# Fitting a minibinder to a Mogibacterium cell surface protein

The surface our binder covers is a stretch of beta strands, bordered by helices and loops, on a cell surface protein from Mogibacterium.

Here is the target: MLEDKIIQFCAPTLARIKIGSMFGYTYASQEVFKEELCTINRTLNRRGVNVVVLQDNGRRALLYVFRPEMLKKRLTECCVMELMHDFGYQNCNMAKALHRLRNRISMCGSFPHEVGIFLGYPVDDVAGFINHCGNNCKVCGQWKVYGDVEYAKNLFAKYKRCERIYMKRFKQNGDIAKLTVCA

And here is our starting minibinder, 73 residues long: MKLSKEAQKEFDRLKKAYFFYGFFIPLITEQQGEEFFNTPEGKQLKKEYEEVEKELDKFLKDNGITLKEFINN

Backbone model:
């Protein structure tokens, strides 16, 4: 079920403590998947969360679950604009940035390094990953840390705790809307 | 690089498939762990990627294209 996977992998985004989350979703029926996608968006959009498809091969989809208000603010930060310029995100509003991201995933033979911006990773950590080609990080957690270690460790713990709480609450109630913090 | 219309369509199809699994498999690994690939679903996913790799290897040989050229184009 799409709802279960969103709770499992996107809890910090549903809790409004993370800009966005990505996960892979396997489906048996494209019609059922489209209905699931429509239904979840009607539920979550009211709380400021959008679910979009980045790639879909007819059986498996890459999904991006995010908060548009938070992403828009992120994309206008000067340091983010400078970093993203090198990847072809010049003069991008959010819709153009998402379109560009889809193209980047299709064109890049490896994980596009700027994806961390869309996931809410600290800008210094994304820049550090790019500059060091993924080597010599200070700490490895949910992402490779090159900047402020204490800040990153606090985020790792916060996201982990959020994931545990959401899984427990969802098993008890089964209502994703009640677990999704309003924008 | 100049390819026939038919070869260019195949190039584009293989690129999309290869890059899709190149993104999808590491993502699943991080989220569900290596143990996922011991399940029937995980074995099927790995088999799909292996099939794409075999098709790509043949296409590259038939057209005289290196993997590096394929990835960077």
């Amino acid at each position: 079920m799409l709802e279960d996977k969103i709770i499992q992998f996107c809890a910090p985004t549903l809790a409004r403590i993370k800009i966005g989350s990505m996960f892979g979703y396997t489906y048996a029926s494209q019609e059922v998947f489209k209905e699931e996608l429509c239904t979840i968006n009607r539920t979550l959009n009211r709380r400021g969360v959008n679910v979009v498809v980045l790639q879909d091969n007819g059986r498996r989809a890459l999904l991006y679950v995010f908060r548009p208000e938070m992403l828009k603010k992120r994309l206008t930060e000067c340091c983010v604009m400078e970093l993203m310029h090198d990847f072809g995100y010049q003069n991008c509003n959010m819709a153009k940035a998402l379109h560009r991201l889809r193209n980047r995933i299709s064109m890049c033979g490896s994980f596009p390094h700027e994806v961390g911006i869309f996931l809410g990773y600290p800008v210094d950590d994304v820049a550090g990953f790019i500059n060091h080609c993924g080597n010599n990080c200070k700490v490895c957690g949910q992402w490779k840390v090159y900047g402020d270690v204490e800040y990153a460790k606090n985020l790792f713990a916060k996201y982990k705790r959020c994931e545990r709480i959401y899984m427990k609450r969802f098993k008890q109630n089964g209502d994703i809307a009640k677990l999704t913090v309003c924008a | 690089m100049k390819l026939s219309k038919e070869a260019q369509k195949e190039f584009d199809r293989l690129k999309k498939a290869y890059f899709f699994y190149g993104f999808f498999i590491p993502l699943i690994t991080e989220q569900q762990g290596e143990e996922f690939f011991n399940t029937p679903e995980g074995k099927q996913l790995k088999k799909e990627y292996e099939e794409v790799e075999k098709e790509l290897d043949k296409f590259l040989k038939d057209n005289g294209i290196t993997l590096k050229e394929f990835i960077n184009n």

Each step makes a few mutations in the running best, which at first is this starting design. Every structure and binding change I describe is a computational prediction, not an observation.

## 1. F23D/F24D

We begin in the binder's first helix, where Phe23 rests against the target's Leu62, Ile105, Phe111 and Pro112, and Phe24 against its Gly24, Arg60 and Leu62. Both become aspartate.

The predicted effect on binding is strongly unfavorable, and no reliable complex emerges. Short, charged side chains are probably poor substitutes for rings on a largely hydrophobic surface.

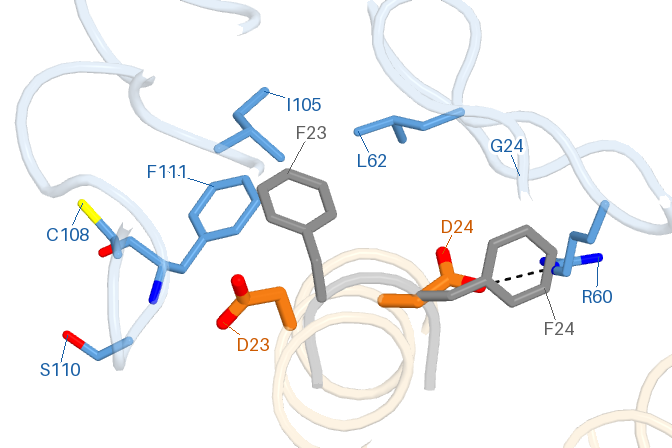
F23D/F24D is shown with old side chains in gray, new ones in orange, and target residues, including Arg60, Leu62 and Phe111, in blue. Dashes in these pictures mark polar contacts in a single prediction; the discussion ignores those that don't recur across predictions.

## 2. Y21W/F23L/I28T

Binder Tyr21 hydrogen-bonds to target Asn57, Phe23 occupies that hydrophobic patch, and Ile28 grazes target Gly24.

This variant is predicted to be a weaker binder than the running best. Its placement is uncertain. Leucine may fill the patch less well, but we cannot separate that from the other mutations.

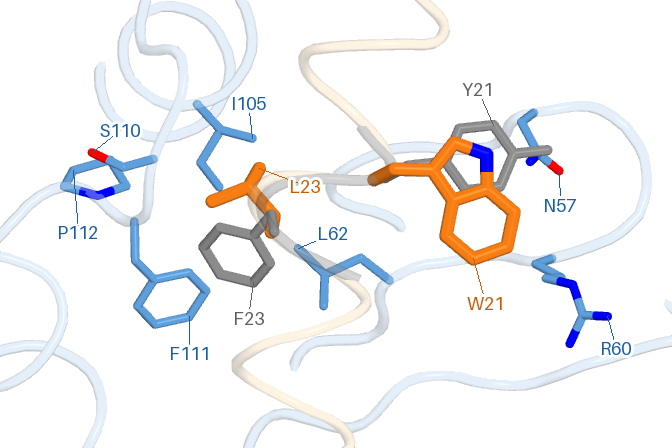
F23L and Y21W appear beside target Asn57, Leu62, Ile105 and Phe111.

## 3. F19H/F24N/I28Q

Binder Phe19 lies along the target from Ser106 to Gly109, while Phe24 and, lightly, Ile28 meet target Gly24. All three become more polar.

Relative to the running best, the modelled association weakens, with no dependable arrangement to inspect. Lost hydrophobic contact is a plausible cause.

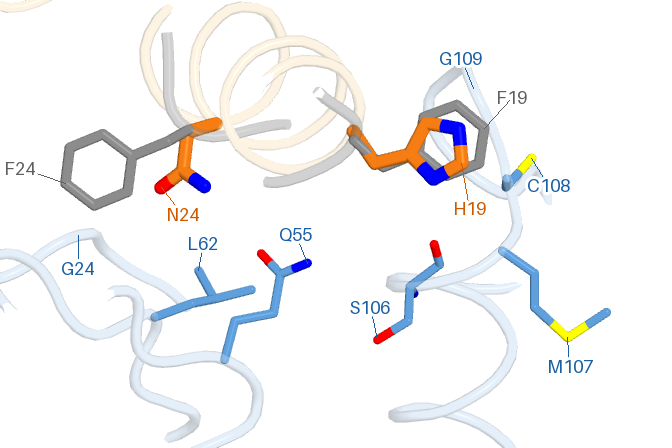
F19H and F24N are drawn with target Gly24, Leu62 and Ser106 through Gly109.

## 4. F24I/E41D/L45E

Now we change binder Phe24, which covers target Gly24, Arg60 and Leu62, along with two positions in the third helix. There, Glu41 hydrogen-bonds to target Thr26, and Leu45 leans on target Arg60.

The computed effect on binding is unfavorable, and the partners find no convincing fit. Extra negative charge near the arginine apparently cannot make up for what the original side chains provide.

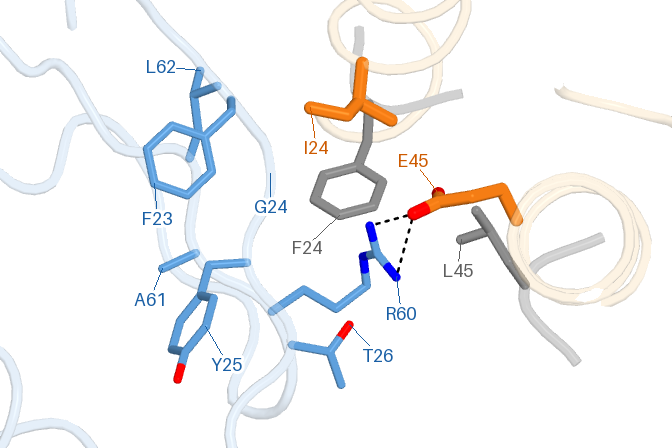
F24I and L45E are seen with target Gly24, Thr26, Arg60 and Leu62.

## 5. F20S/F23M

Binder Phe20 lies against target Gln55, Asn57 and Arg60. It becomes serine, while Phe23, on the hydrophobic patch, becomes methionine.

We get a far weaker predicted binder, which cannot be placed with confidence. Serine is small and methionine flexible, so they may fail to reproduce the broad, rigid faces of the rings.

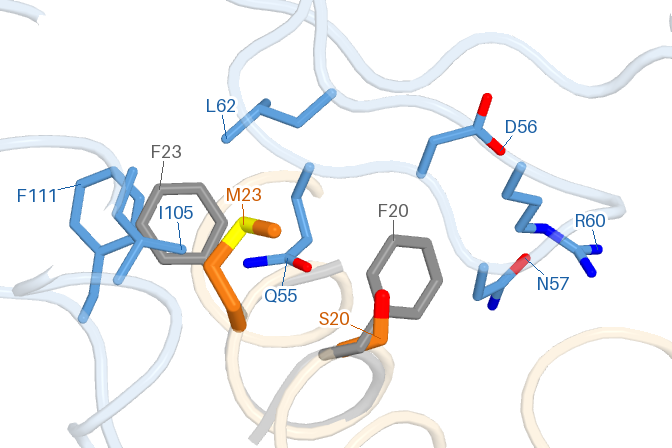
F23M and F20S appear with target Gln55, Asn57, Leu62 and Phe111.

## 6. F24Y/Q32E

Binder Phe24, over target Gly24, Arg60 and Leu62, takes on a hydroxyl. Binder Gln32, against target Phe9, becomes an acid.

The modelled association strengthens greatly, and this becomes the running best.

Tyr24 still rests on target Gly24 and Arg60, and adds a hydrogen bond to the backbone of target Tyr25. Glu32 only brushes target Lys5 and Phe9, while binder Gln31 now bonds to the backbone of target Gly24. The tyrosine looks the likelier contributor, since it satisfies a backbone group without giving up the ring, though the mutations arrive together.

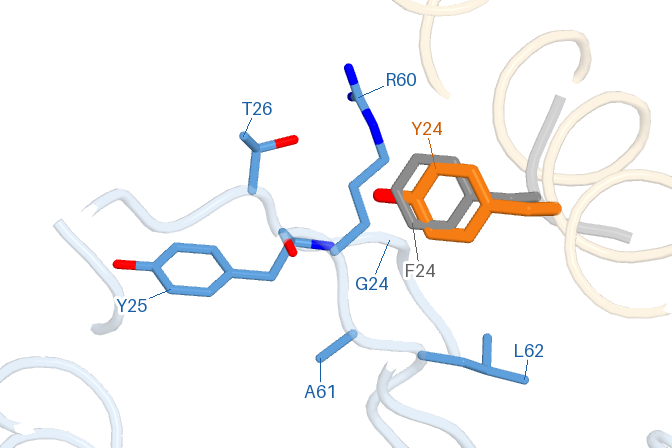
F24Y is shown with target Gly24, Tyr25 and Arg60.

## 7. F20N/L27G/Q31K

Binder Phe20 contacts target Gln55, Asn57 and Arg60, and Leu27 meets the target's own Phe23 and Leu62. Gln31 touches target Phe9 and Phe23, besides making its backbone bond.

The predicted effect is strongly unfavorable, leaving no trustworthy geometry. Glycine removes a side chain and tends to destabilize helices, so both packing and helix stability may suffer.

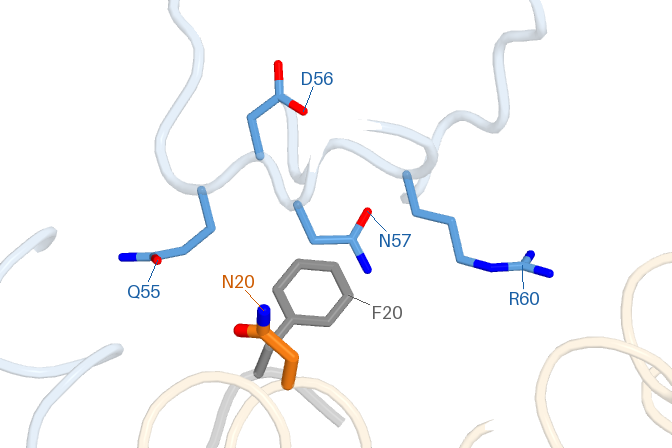
F20N, overlaid on the earlier design's pose, is drawn with target Gln55, Asn57 and Arg60.

## 8. Y24F/E30Y

Binder Tyr24, bonded to the backbone of target Tyr25, returns to phenylalanine. Glu30, which skims target Gln142, becomes tyrosine.

This variant is computed to bind more weakly than the running best. Phe24 keeps contact with target Gly24 and Arg60 but lacks the hydrogen bond, and Tyr30 settles against target Gln142. That supports a role for the hydroxyl at 24, although Tyr30 could carry its own cost.

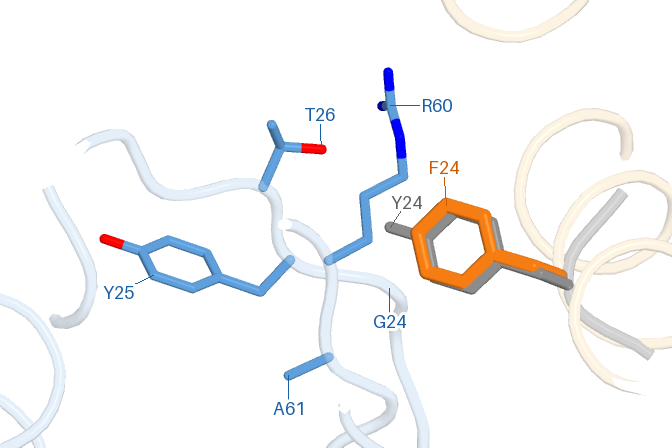
Y24F appears beside target Gly24, Tyr25 and Arg60.

## 9. F19N/G22Y/E41W

Binder Phe19 spans target Ser106 to Gly109, and Gly22 just reaches target Gly109. In the running best, Glu41 forms a salt bridge with target Arg60.

The predicted association weakens. Asn19 touches target Ser106 and hydrogen-bonds to the backbones of Ser106 and Cys108, and binder Lys16 picks up target Met107. Tyr22 merely grazes target Ser110 and Phe111, as Trp41 does Arg60. The new bonds seemingly do not repay the lost ring packing and salt bridge.

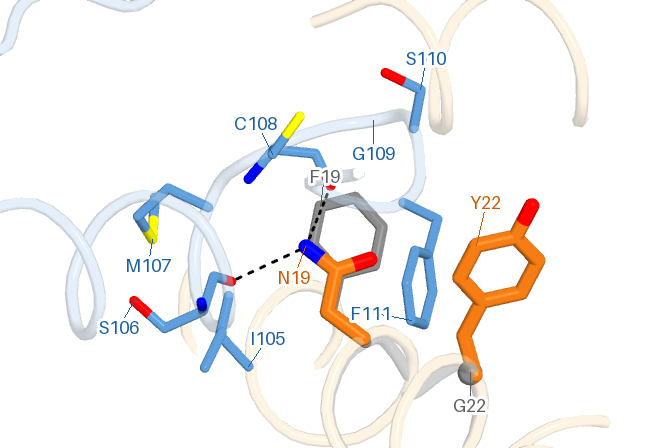
F19N and G22Y are shown along target Ile105 through Phe111.

## 10. E30K/Q31N

Binder Glu30, lightly touching target Gln142, reverses its charge. Gln31, which contacts target Phe9, Phe23 and the Gly24 backbone, shortens by one carbon.

The computed effect on binding is favorable, so we carry both forward.

Lys30 lies against target Gln142 and bonds to its backbone. Asn31 keeps target Phe9 and bonds to the backbone of target Met22. Elsewhere, binder Phe23, Leu27 and Glu32 gain packing with target Val115, Met22 and Phe9, respectively. Together, the mutations may let the helix seat more closely.

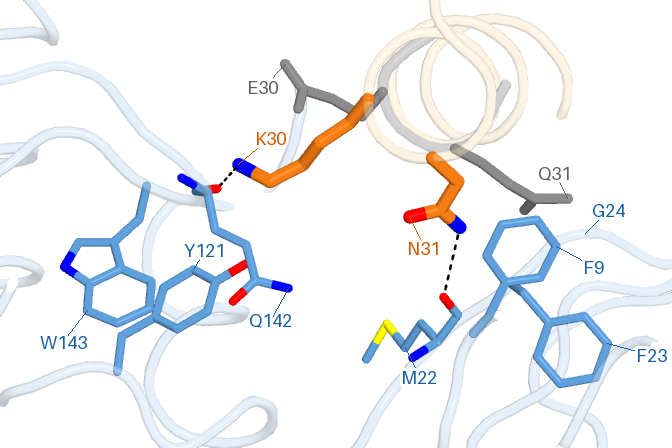
Q31N and E30K are drawn with target Phe9, Met22, Gly24 and Gln142.

## 11. G22R/Q44E/E51D

Binder Gly22 and Glu51 have no lasting target contact at this point, and Gln44 only brushes target Arg59 and Arg60.

The variant is a stronger predicted binder and becomes the running best. Arg22 hydrogen-bonds to the backbone of target Gly109, Glu44 forms a salt bridge with target Arg59, and Asp51 remains unengaged. Either new interaction could explain the gain: arginine has the reach for the loop, and glutamate complements a positive patch.

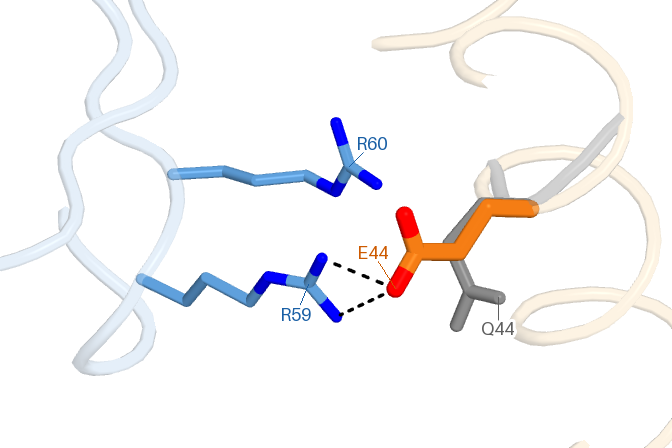
Q44E is shown with target Arg59 and Arg60.

## 12. E53K/I71V

Binder Glu53 has no regular partner on the target, and Ile71, in the fourth helix, skims target Gly109.

The modelled association is essentially unaltered, and we keep the running best. Lys53 finds no partner either, and Val71 only grazes target Met107 and Gly109. These positions are probably too peripheral to matter much.

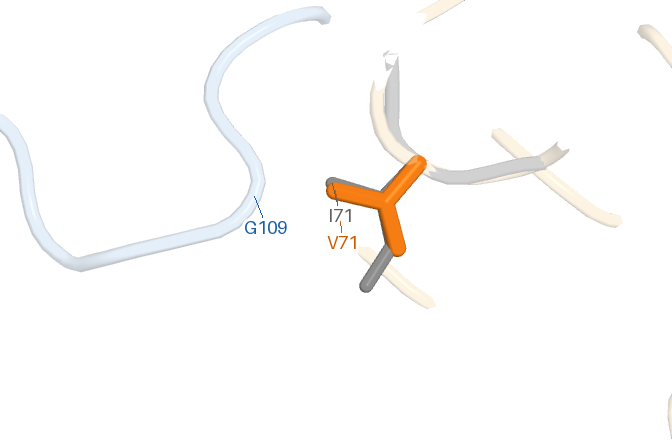
I71V appears with target Gly109.

## 13. Q8R/E50D

Neither Gln8, in the binder's first helix, nor Glu50, in its third, holds a contact with the target.

The predicted effect is about neutral, so the running best stands. The new side chains also stay out of the interface, which is presumably why.

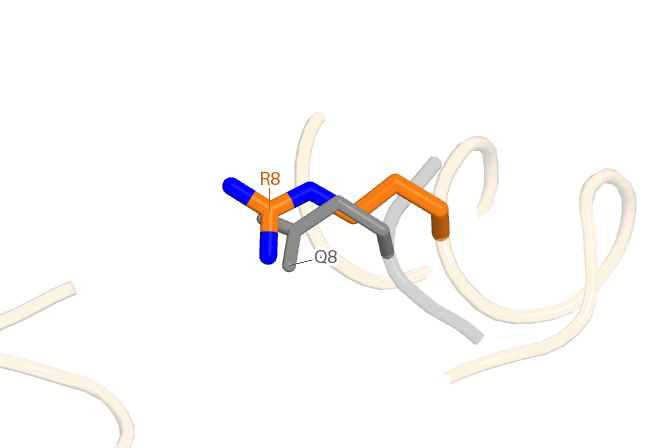
Q8R is shown with no target residue near enough to draw.

## 14. F20H/L27P/N31Y

Binder Phe20 sits against target Gln55, Asn57 and Arg60, and Leu27 against target Met22 and Phe23. Asn31 engages target Phe9 and the Met22 backbone.

This variant is expected to bind far more weakly, and its position is unresolved. Proline likely distorts the main binding helix, though the other replacements may also hurt.

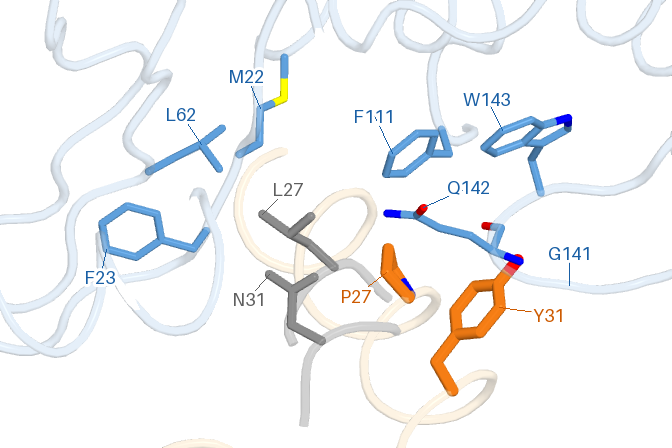
N31Y and L27P, overlaid on the earlier design's pose, appear with target Met22, Phe23 and Gln142.

## 15. F20D/F23Y/E32L

Binder Phe20 has those same partners, and Phe23 nestles among target Met22, Leu62, Ile105, Phe111, Pro112 and Val115. Glu32 touches target Phe9 and now makes a salt bridge with target Lys5.

Relative to the running best, the computed association weakens sharply, with no reliable complex. Possible causes are a hydroxyl forced among nonpolar residues, the missing ring at 20 and the lost salt bridge.

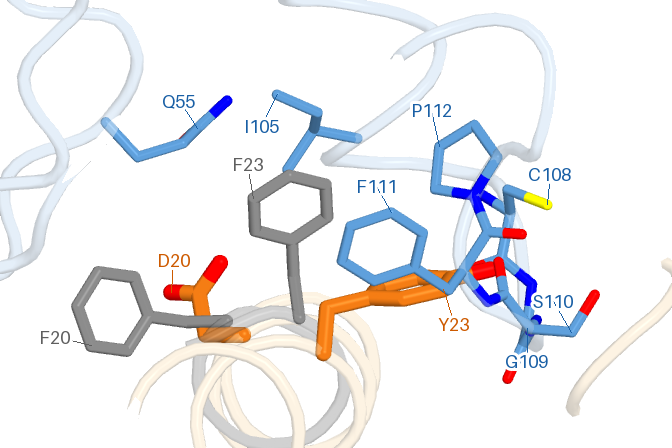
F23Y and F20D, overlaid on the earlier design's pose, are drawn with target Gln55, Ile105, Phe111 and Pro112.

## What this target wants

The best design comes from step 11 and is predicted to bind far better than the start. It carries G22R/F24Y/E30K/Q31N/Q32E/Q44E/E51D.

Here is its sequence: MKLSKEAQKEFDRLKKAYFFYRFYIPLITKNEGEEFFNTPEGKELKKEYEDVEKELDKFLKDNGITLKEFINN

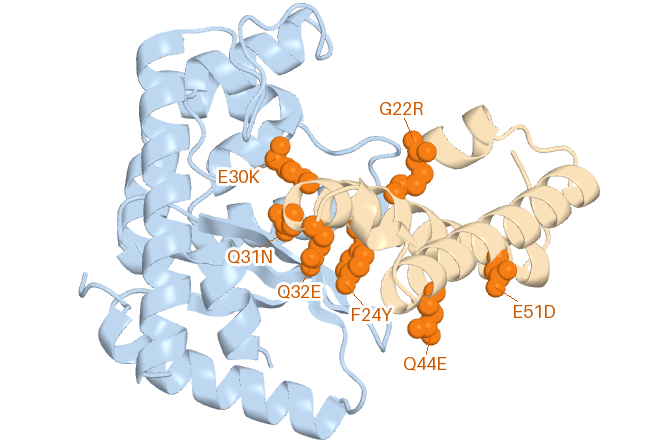
The final complex shows the target in pale blue and the binder in pale orange, with side chains that differ from the start as orange spheres.

The predictions favor a first helix with a hydrophobic face: Phe19, Phe20, Phe23 and Leu27, with Phe23 in the target's nonpolar patch. At binder position 24, they favor tyrosine, which both packs and bonds to backbone.

Around that core, they favor polar side chains that reach the target's backbone, here Arg22, Lys30 and Asn31, while Tyr21 bonds to target Asn57. Acids suit the target's basic residues: binder Glu32 faces target Lys5, and Glu44 and Glu48 face the target's Arg59 and Arg60 patch.

Every variant that replaces Phe19, Phe20, Phe23 or Leu27, or removes the ring at 24, fares worse, although none does so as a lone mutation. So the predictions favor keeping small, polar or charged replacements out of this core, avoiding glycine and proline at 27, and seeking gains through hydrogen bonds and salt bridges around its rim.